Q: What surface does this antibody Fv cover on its target, the general stress protein FMN-binding split barrel domain-containing protein from Holdemania massiliensis?

Target, possibly one domain of the protein: MKVLEDKKWIQGKWIKNQECSDLELRKRMDVFTDLLQRKKTMVCSYPSPTGMIISKAVYINFVENGKEIWINTDENAEFCQYLKSNKQVTGIIFDEESVCGVMLQGQAEFEQREAYIRKSWRSELNDWYPEGMFGGDFKVIHFTIQQIKVFFDSRETYIEL

Starting design: VH: EVQLQQSGAELVKPGSSVKISCKTSGDDLTVNYMNWVKQSHGKSLEWIGNINPSLDYTRYNQKFKGKATLTVDKSSSTAYIQLNSLTSEDSAVYYCARNARIDLLFFFFVMGYWGQGTTLTVSS VL: DIVMTQSPASLSASVGDTVTITCRASEFISNELTWYQQKQGGSPQLLVYAADNLADAVPSRFSGSGSGTQFSLKINRLQPEDFGTYYCQHYEQNNLAFGGGTKLEIK

Here is the predicted structure of the unmutated complex.
Amino acid sequence: MKVLEDKKWIQGKWIKNQECSDLELRKRMDVFTDLLQRKKTMVCSYPSPTGMIISKAVYINFVENGKEIWINTDENAEFCQYLKSNKQVTGIIFDEESVCGVMLQGQAEFEQREAYIRKSWRSELNDWYPEGMFGGDFKVIHFTIQQIKVFFDSRETYIEL
Amino acid sequence: EVQLQQSGAELVKPGSSVKISCKTSGDDLTVNYMNWVKQSHGKSLEWIGNINPSLDYTRYNQKFKGKATLTVDKSSSTAYIQLNSLTSEDSAVYYCARNARIDLLFFFFVMGYWGQGTTLTVSS
Amino acid sequence: DIVMTQSPASLSASVGDTVTITCRASEFISNELTWYQQKQGGSPQLLVYAADNLADAVPSRFSGSGSGTQFSLKINRLQPEDFGTYYCQHYEQNNLAFGGGTKLEIK
Repeated sequence: MKVLEDKKWIQGKWIKNQECSDLELRKRMDVFTDLLQRKKTMVCSYPSPTGMIISKAVYINFVENGKEIWINTDENAEFCQYLKSNKQVTGIIFDEESVCGVMLQGQAEFEQREAYIRKSWRSELNDWYPEGMFGGDFKVIHFTIQQIKVFFDSRETYIEL
Repeated sequence: EVQLQQSGAELVKPGSSVKISCKTSGDDLTVNYMNWVKQSHGKSLEWIGNINPSLDYTRYNQKFKGKATLTVDKSSSTAYIQLNSLTSEDSAVYYCARNARIDLLFFFFVMGYWGQGTTLTVSS
Repeated sequence: DIVMTQSPASLSASVGDTVTITCRASEFISNELTWYQQKQGGSPQLLVYAADNLADAVPSRFSGSGSGTQFSLKINRLQPEDFGTYYCQHYEQNNLAFGGGTKLEIK
């Protein structure tokens, strides 16, 4: 993994650091992995057809290997239509209490493997998808995170995974 | 080389409290989680919880909420577990353990470094 | 909660044998399984992470395999230092689930 940029907020502006120490990188990665494991939702952003930026809250169904997440969308949702022609996704997870956050950037693919679709299913989804997880409207997305930007302790660190 | 040195064996009475220490060397205690694990005689391992001082975040296995309290003294590089209202069921070996340094991304709860264990005996 | 079931509970083998220890998850856990070794009188030590990755300094005669709900630890050409108890472990959001252990004894 590779630090692309590291900067700290000092006296009203962002100051770029020349290097990120191993200890500081570990702190940034701890924030990322902790938020990804304990937060249930993230906000995804994507362009509308007219170029307006649209944001949507999505549920994080589960995480695997520290950088792969599964989310779901409805076949008829605008987000689902965007993903049919574009794989790039930006997401953000923020925690107000500890004042830390992570922006996630990566590639999305529609999940086809039955075991992963089943693992994404939650009992409350029966109210939204009465035909079930294989009824055609429930779409599972496999999102592979490629870059992150971690905000913690007045410092932003951009990391390629 | 990460080394974890735990305090010595404890013999205590039911209803009392005990505090077990785990001193860390070769690693910055504040950067990584310290886990605590219980091993009862003839039984498997049970995860009690962990603490990361940098994130000011402590996790507990629900079974041990109210029983265990995890703390860290950064100045002495020492983590502590306090066990309250002790009964004979709390008699066990208690381990501290640090996450592995193999891959920062994938192994958040993979424990690569273990203390020697502290035997707690609760008897009347 | 996910339950990890190990089999066998104990196993007798001779130096030089090949043995296989299994771990089954009550639910699909993909590849998120860890193996530990605990020698008599010692602490657990990491052997395998993410189902099939050997930890540093672990001899290549150890191998992990499996995904989903069925996992195995294989030990080729058993050495005297390999006898002890082996535990599998899965991570949940706020709990780590250990298997009951497999005691590997000298025959």

A: It covers a helical stretch from target Leu23 to Arg38, rich in charged residues, and reaches neighbouring patches around Glu64, Tyr116 and Phe152. Numbering is sequential along each chain, rather than following an antibody scheme. Every structure and binding outcome here is computed, not measured.

Q: What does light-chain F28A do?

A: Predicted affinity decreases. In CDR-L1, Phe28 rests against target Ala115 and Tyr116. Alanine removes the ring, and the complex can no longer be modelled reliably, suggesting that this contact helps anchor the antibody.

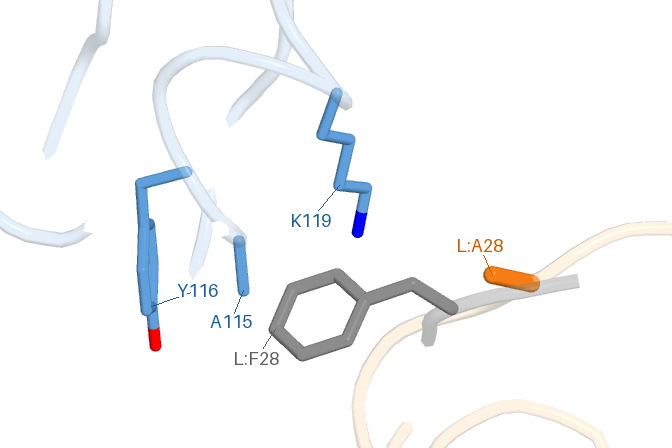
Light-chain F28A beside target Ala115, Tyr116 and Lys119, with the old side chain gray, the new one orange and target residues blue. Throughout, dashed lines are the polar contacts of just the one model drawn; the text follows the consensus of the predictions, so the two can differ.

Q: And light-chain Y91I?

A: This candidate is predicted to bind more weakly. Tyr91 in CDR-L3 lies against target Gln37. Shorter, branched isoleucine may be unable to replace that flat surface, but the resulting arrangement is too uncertain to tell.

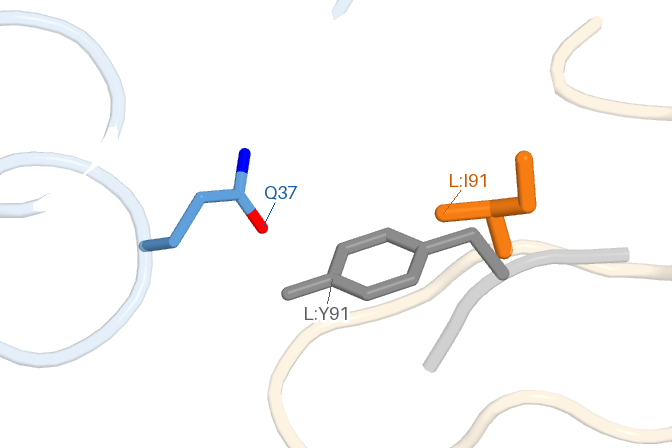
Light-chain Y91I with target Gln37.

Q: What about heavy-chain N32D?

A: Predicted affinity is higher. Asn32 in CDR-H1 only grazes target Asp30, whereas the similarly sized aspartate forms a salt bridge with target Arg26, the likely source of the gain. Light-chain Phe28 also gains a backbone hydrogen bond to target Lys119, while light-chain Asn31 loses its bond to target Asn65. This becomes the best design so far.

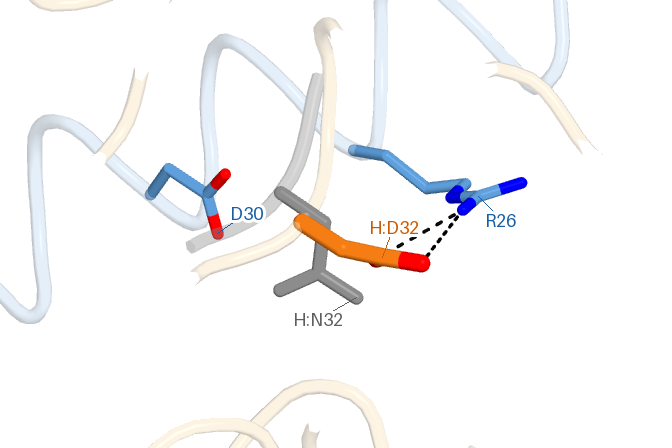
Heavy-chain N32D with target Arg26 and Asp30.

Q: How does heavy-chain Y33F+R101F compare with that?

A: Predicted affinity is about the same, so neither mutation is kept. In CDR-H1, Phe33 sits more closely against target Asp30 and Asp34 than tyrosine does. In CDR-H3, Phe101 removes a positive charge near target Arg26, but also most of the contact with it. Opposing effects may be cancelling.

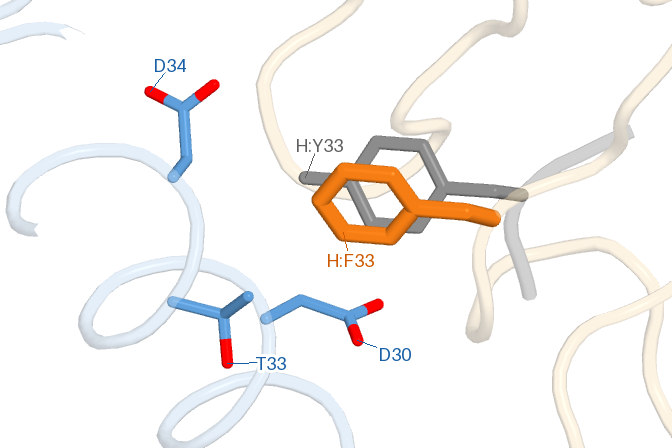
Heavy-chain Y33F with target Asp30, Thr33 and Asp34.

Q: What happens with heavy-chain D27T plus light-chain F28D?

A: Predicted affinity is far lower, and no dependable arrangement emerges. Threonine in CDR-H1 cannot keep Asp27's salt bridge to target Arg26, and aspartate in CDR-L1 replaces the ring covering target Ala115 and Tyr116 with a small charged group. Either loss could matter, and both mutations are dropped.

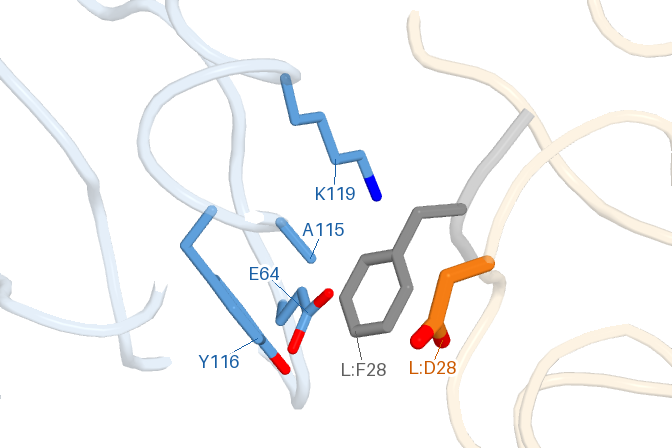
Light-chain F28D with target Glu64, Ala115, Tyr116 and Lys119.

Q: And heavy-chain Y33F alone?

A: Predicted affinity increases, and the mutation is carried forward. Without the hydroxyl, the ring settles against target Asp30 and Asp34, and heavy-chain Ser54 replaces Asn52 as hydrogen-bond partner to Asp30. A better local fit is a plausible cause. The result also implies that R101F offsets this benefit in the earlier pair.

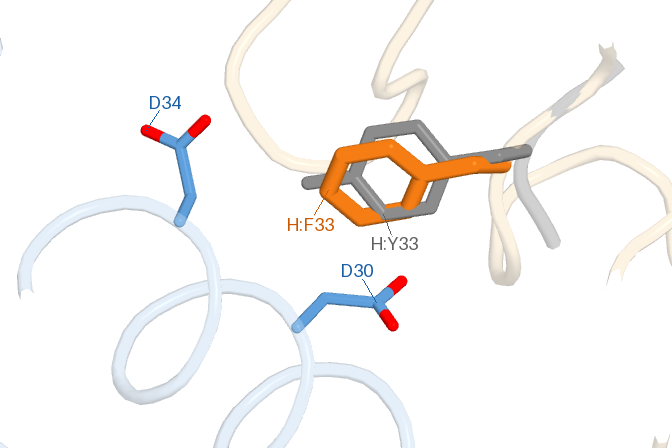
Heavy-chain Y33F with target Asp30 and Asp34.

Q: What does heavy-chain L105I change?

A: Predicted affinity hardly moves. Leu105 in CDR-H3 touches target Lys67 and Leu161, while isoleucine only brushes target Met1. Those leucine contacts appear dispensable, though the swap offers no reason to keep it.

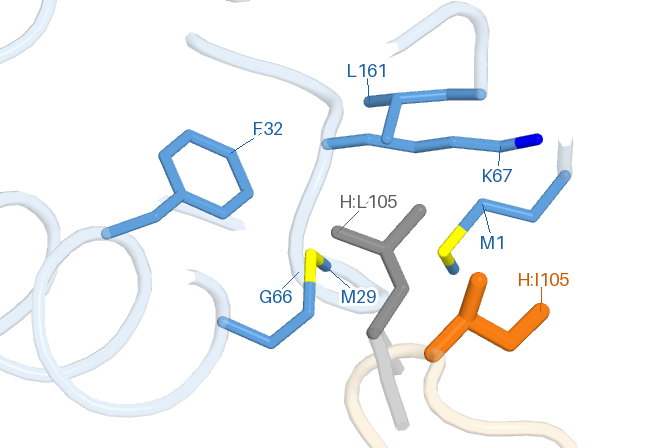
Heavy-chain L105I with target Met1, Met29, Phe32, Gly66, Lys67 and Leu161.

Q: How does heavy-chain S54L+I102F fare?

A: It is predicted to bind more tightly and becomes the best design so far. In CDR-H2, Leu54 gives up serine's hydrogen bond to target Asp30 but lies against target Lys27, Asp30 and Phe152. Nearby, heavy-chain Asn52 gains a hydrogen bond to target Asp34. Position 102 in CDR-H3 makes no lasting target contact with either side chain. Added hydrophobic contact is a reasonable explanation, but neither mutation is tested alone.

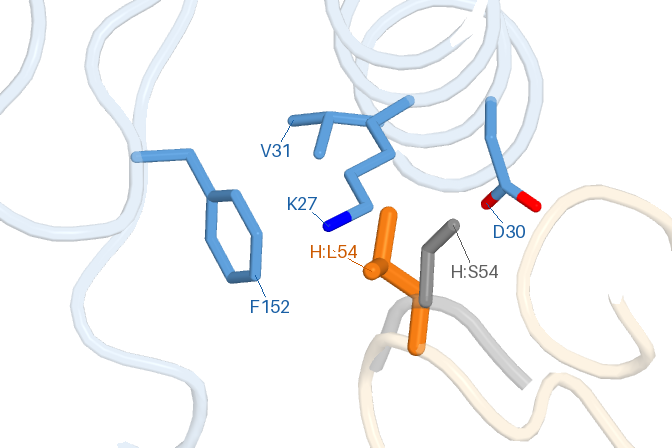
Heavy-chain S54L with target Lys27, Asp30, Val31 and Phe152.

Q: What about light-chain S30L?

A: Predicted affinity is lower, so serine stays. Ser30 in CDR-L1 hydrogen-bonds to target Glu64 and Tyr116. Leucine's side chain cannot, and only skims those residues and target Asn65. This spot seems to suit a small polar group.

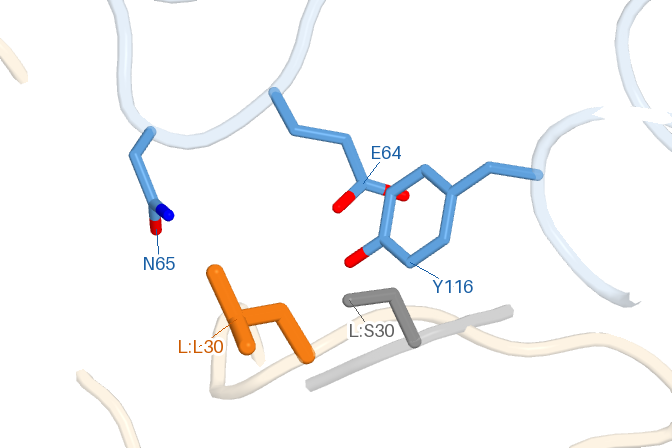
Light-chain S30L with target Glu64, Asn65 and Tyr116.

Q: And heavy-chain F107R?

A: Predicted affinity is essentially unchanged, and the mutation is set aside. Phe107 in CDR-H3 has only a glancing contact with target Asn65, and arginine finds no stable partner. A position so peripheral may tolerate very different chemistry.

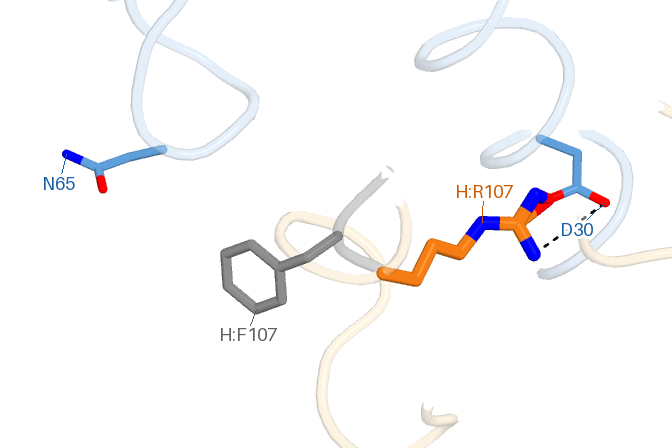
Heavy-chain F107R with target Asp30 and Asn65.

Q: What comes of heavy-chain F33Y+Y57F?

A: The pair is predicted to bind more weakly. Tyr33 hydrogen-bonds to target Asp34, but heavy-chain Asn52 loses its own bond there, and heavy-chain Leu55 loses contact with target Cys100. Position 57 in CDR-H2 lies against target Arg38 with either ring. This candidate alone cannot separate the two effects.

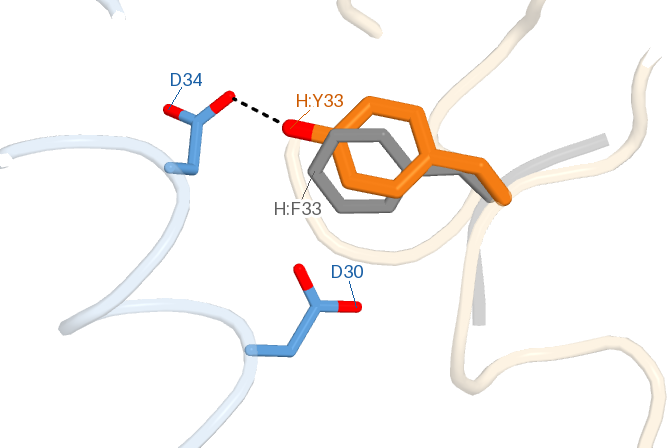
Heavy-chain F33Y with target Asp30 and Asp34.

Q: And heavy-chain F33Y by itself?

A: Predicted affinity decreases, so Phe33 remains. Tyrosine keeps the contact with target Asp34 and adds a hydrogen bond, yet heavy-chain Leu55 again loses target Cys100. The hydroxyl may disturb the neighbouring fit or cost more to strip of water than its bond repays.

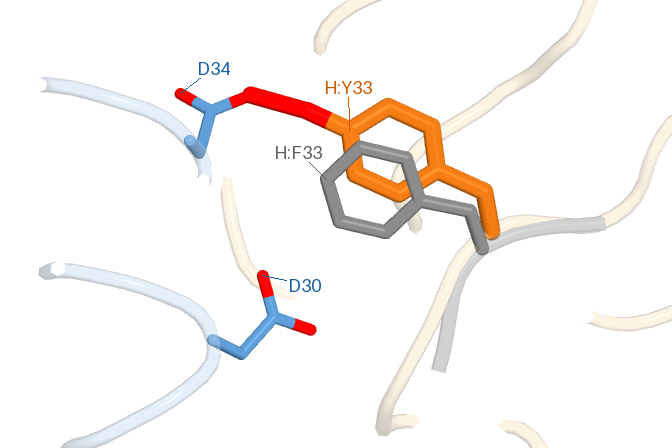
Heavy-chain F33Y with target Asp30 and Asp34.

Q: What does light-chain F28Y do?

A: It lowers predicted affinity. Tyrosine still meets target Ala115 but loses phenylalanine's contact with target Tyr116. Together with the alanine result, this suggests that the patch prefers a large ring without a polar tip.

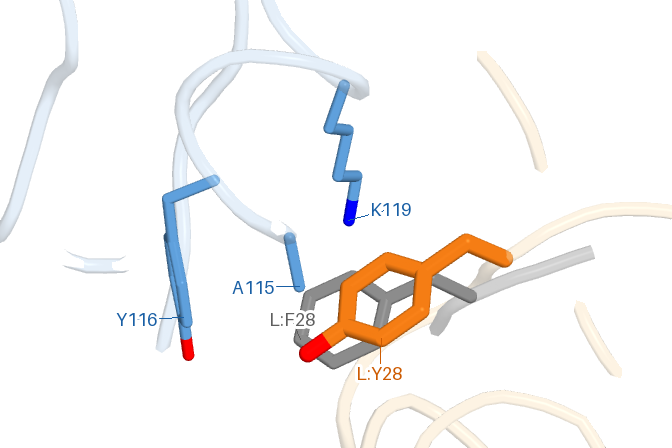
Light-chain F28Y with target Ala115, Tyr116 and Lys119.

Q: How about heavy-chain N52G?

A: Binding is predicted to be weaker. Asn52 in CDR-H2 hydrogen-bonds to target Asp30 and Asp34, and glycine has no side chain to reach them. Losing those bonds probably explains the decline, though glycine may also loosen the loop.

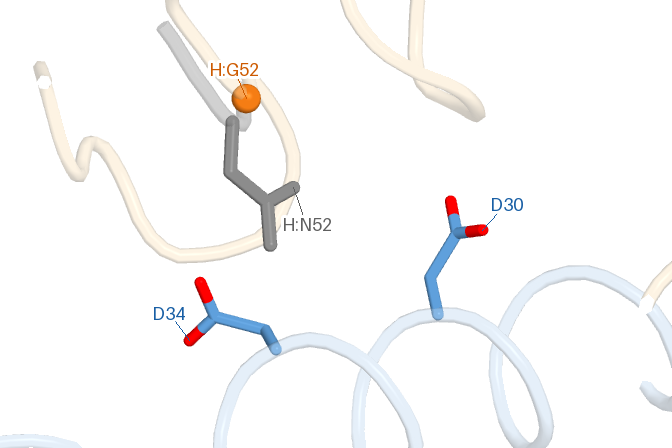
Heavy-chain N52G with target Asp30 and Asp34.

Q: And heavy-chain T30N+R101K?

A: Predicted affinity holds roughly level, and neither is retained. Thr30 in CDR-H1 lightly touches target Lys27 and Asp30, while asparagine makes no lasting contact. Lys101, like arginine, lies against target Arg26 despite their shared charge. Heavy-chain Asp32 loses its salt bridge to Arg26, and the contacts do not explain why that costs so little.

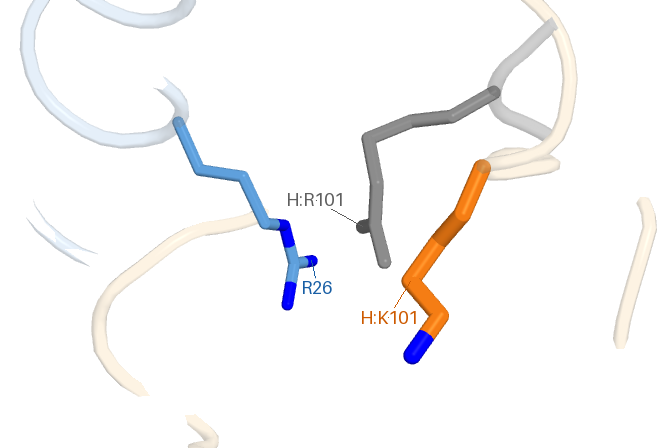
Heavy-chain R101K with target Arg26.

Q: What about heavy-chain F33Y plus light-chain Q93P?

A: Predicted affinity is lower. Tyr33 again bonds to target Asp34 while heavy-chain Leu55 loses target Cys100. In CDR-L3, proline trades Gln93's faint contact with target Lys40 for an equally faint one with target Gln37. F33Y is unfavorable alone, so proline need not be the cause.

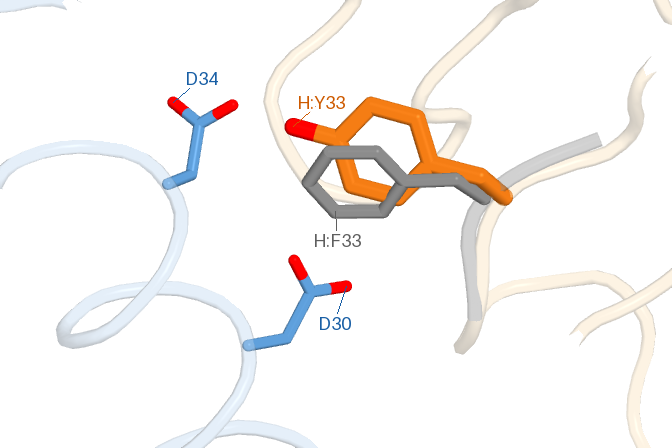
Heavy-chain F33Y with target Asp30 and Asp34.

Q: What does heavy-chain F106I do?

A: It leaves predicted affinity about where it is. Phe106 in CDR-H3 rests on target Thr33, and the smaller isoleucine makes no consistent contact. That ring apparently contributes little, but the mutation brings no gain and is dropped.

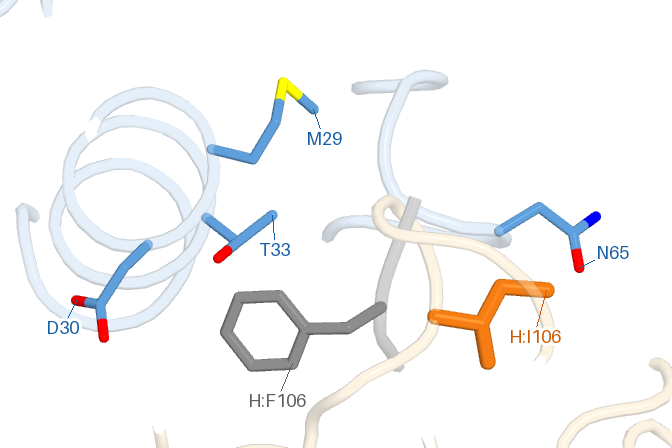
Heavy-chain F106I with target Met29, Asp30, Thr33 and Asn65.

Q: Which design is best overall?

A: The one carrying heavy-chain N32D+Y33F+S54L+I102F, with the light chain unchanged. Its predicted affinity is far higher than the starting design's, and its interface is modelled with confidence.

Final design: VH: EVQLQQSGAELVKPGSSVKISCKTSGDDLTVDFMNWVKQSHGKSLEWIGNINPLLDYTRYNQKFKGKATLTVDKSSSTAYIQLNSLTSEDSAVYYCARNARFDLLFFFFVMGYWGQGTTLTVSS VL: DIVMTQSPASLSASVGDTVTITCRASEFISNELTWYQQKQGGSPQLLVYAADNLADAVPSRFSGSGSGTQFSLKINRLQPEDFGTYYCQHYEQNNLAFGGGTKLEIK

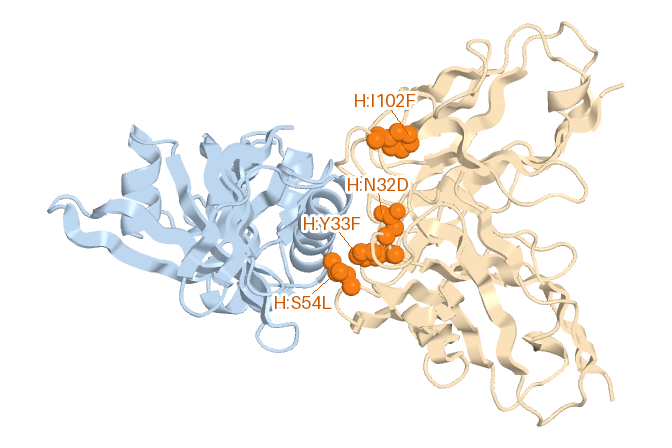
The whole final complex, with the target pale blue, the binder pale orange and side chains that differ from the start as orange spheres.

Q: What does this target want from a binder?

A: The predictions favor acidic side chains facing target Arg26, supplied by heavy-chain Asp27 and Asp32. At target Asp30 and Asp34, they favor a hydrogen-bonding side chain, heavy-chain Asn52, beside a nonpolar ring, heavy-chain Phe33. Heavy-chain Leu54 and Leu55 give hydrophobic cover near target Phe152, although Leu54's benefit is seen only together with Phe102.

On the light chain, the predictions favor phenylalanine at 28 against target Ala115 and Tyr116, small polar serine at 30 for target Glu64 and Tyr116, and tyrosine at 91 beside target Gln37.

They argue against adding a hydroxyl to the ring at heavy-chain 33 or light-chain 28, shrinking light-chain 28 or 91, and removing the hydrogen-bonding groups at heavy-chain 52 or light-chain 30. Heavy-chain positions 105 to 107 tolerate the substitutions tried, with no predicted gain.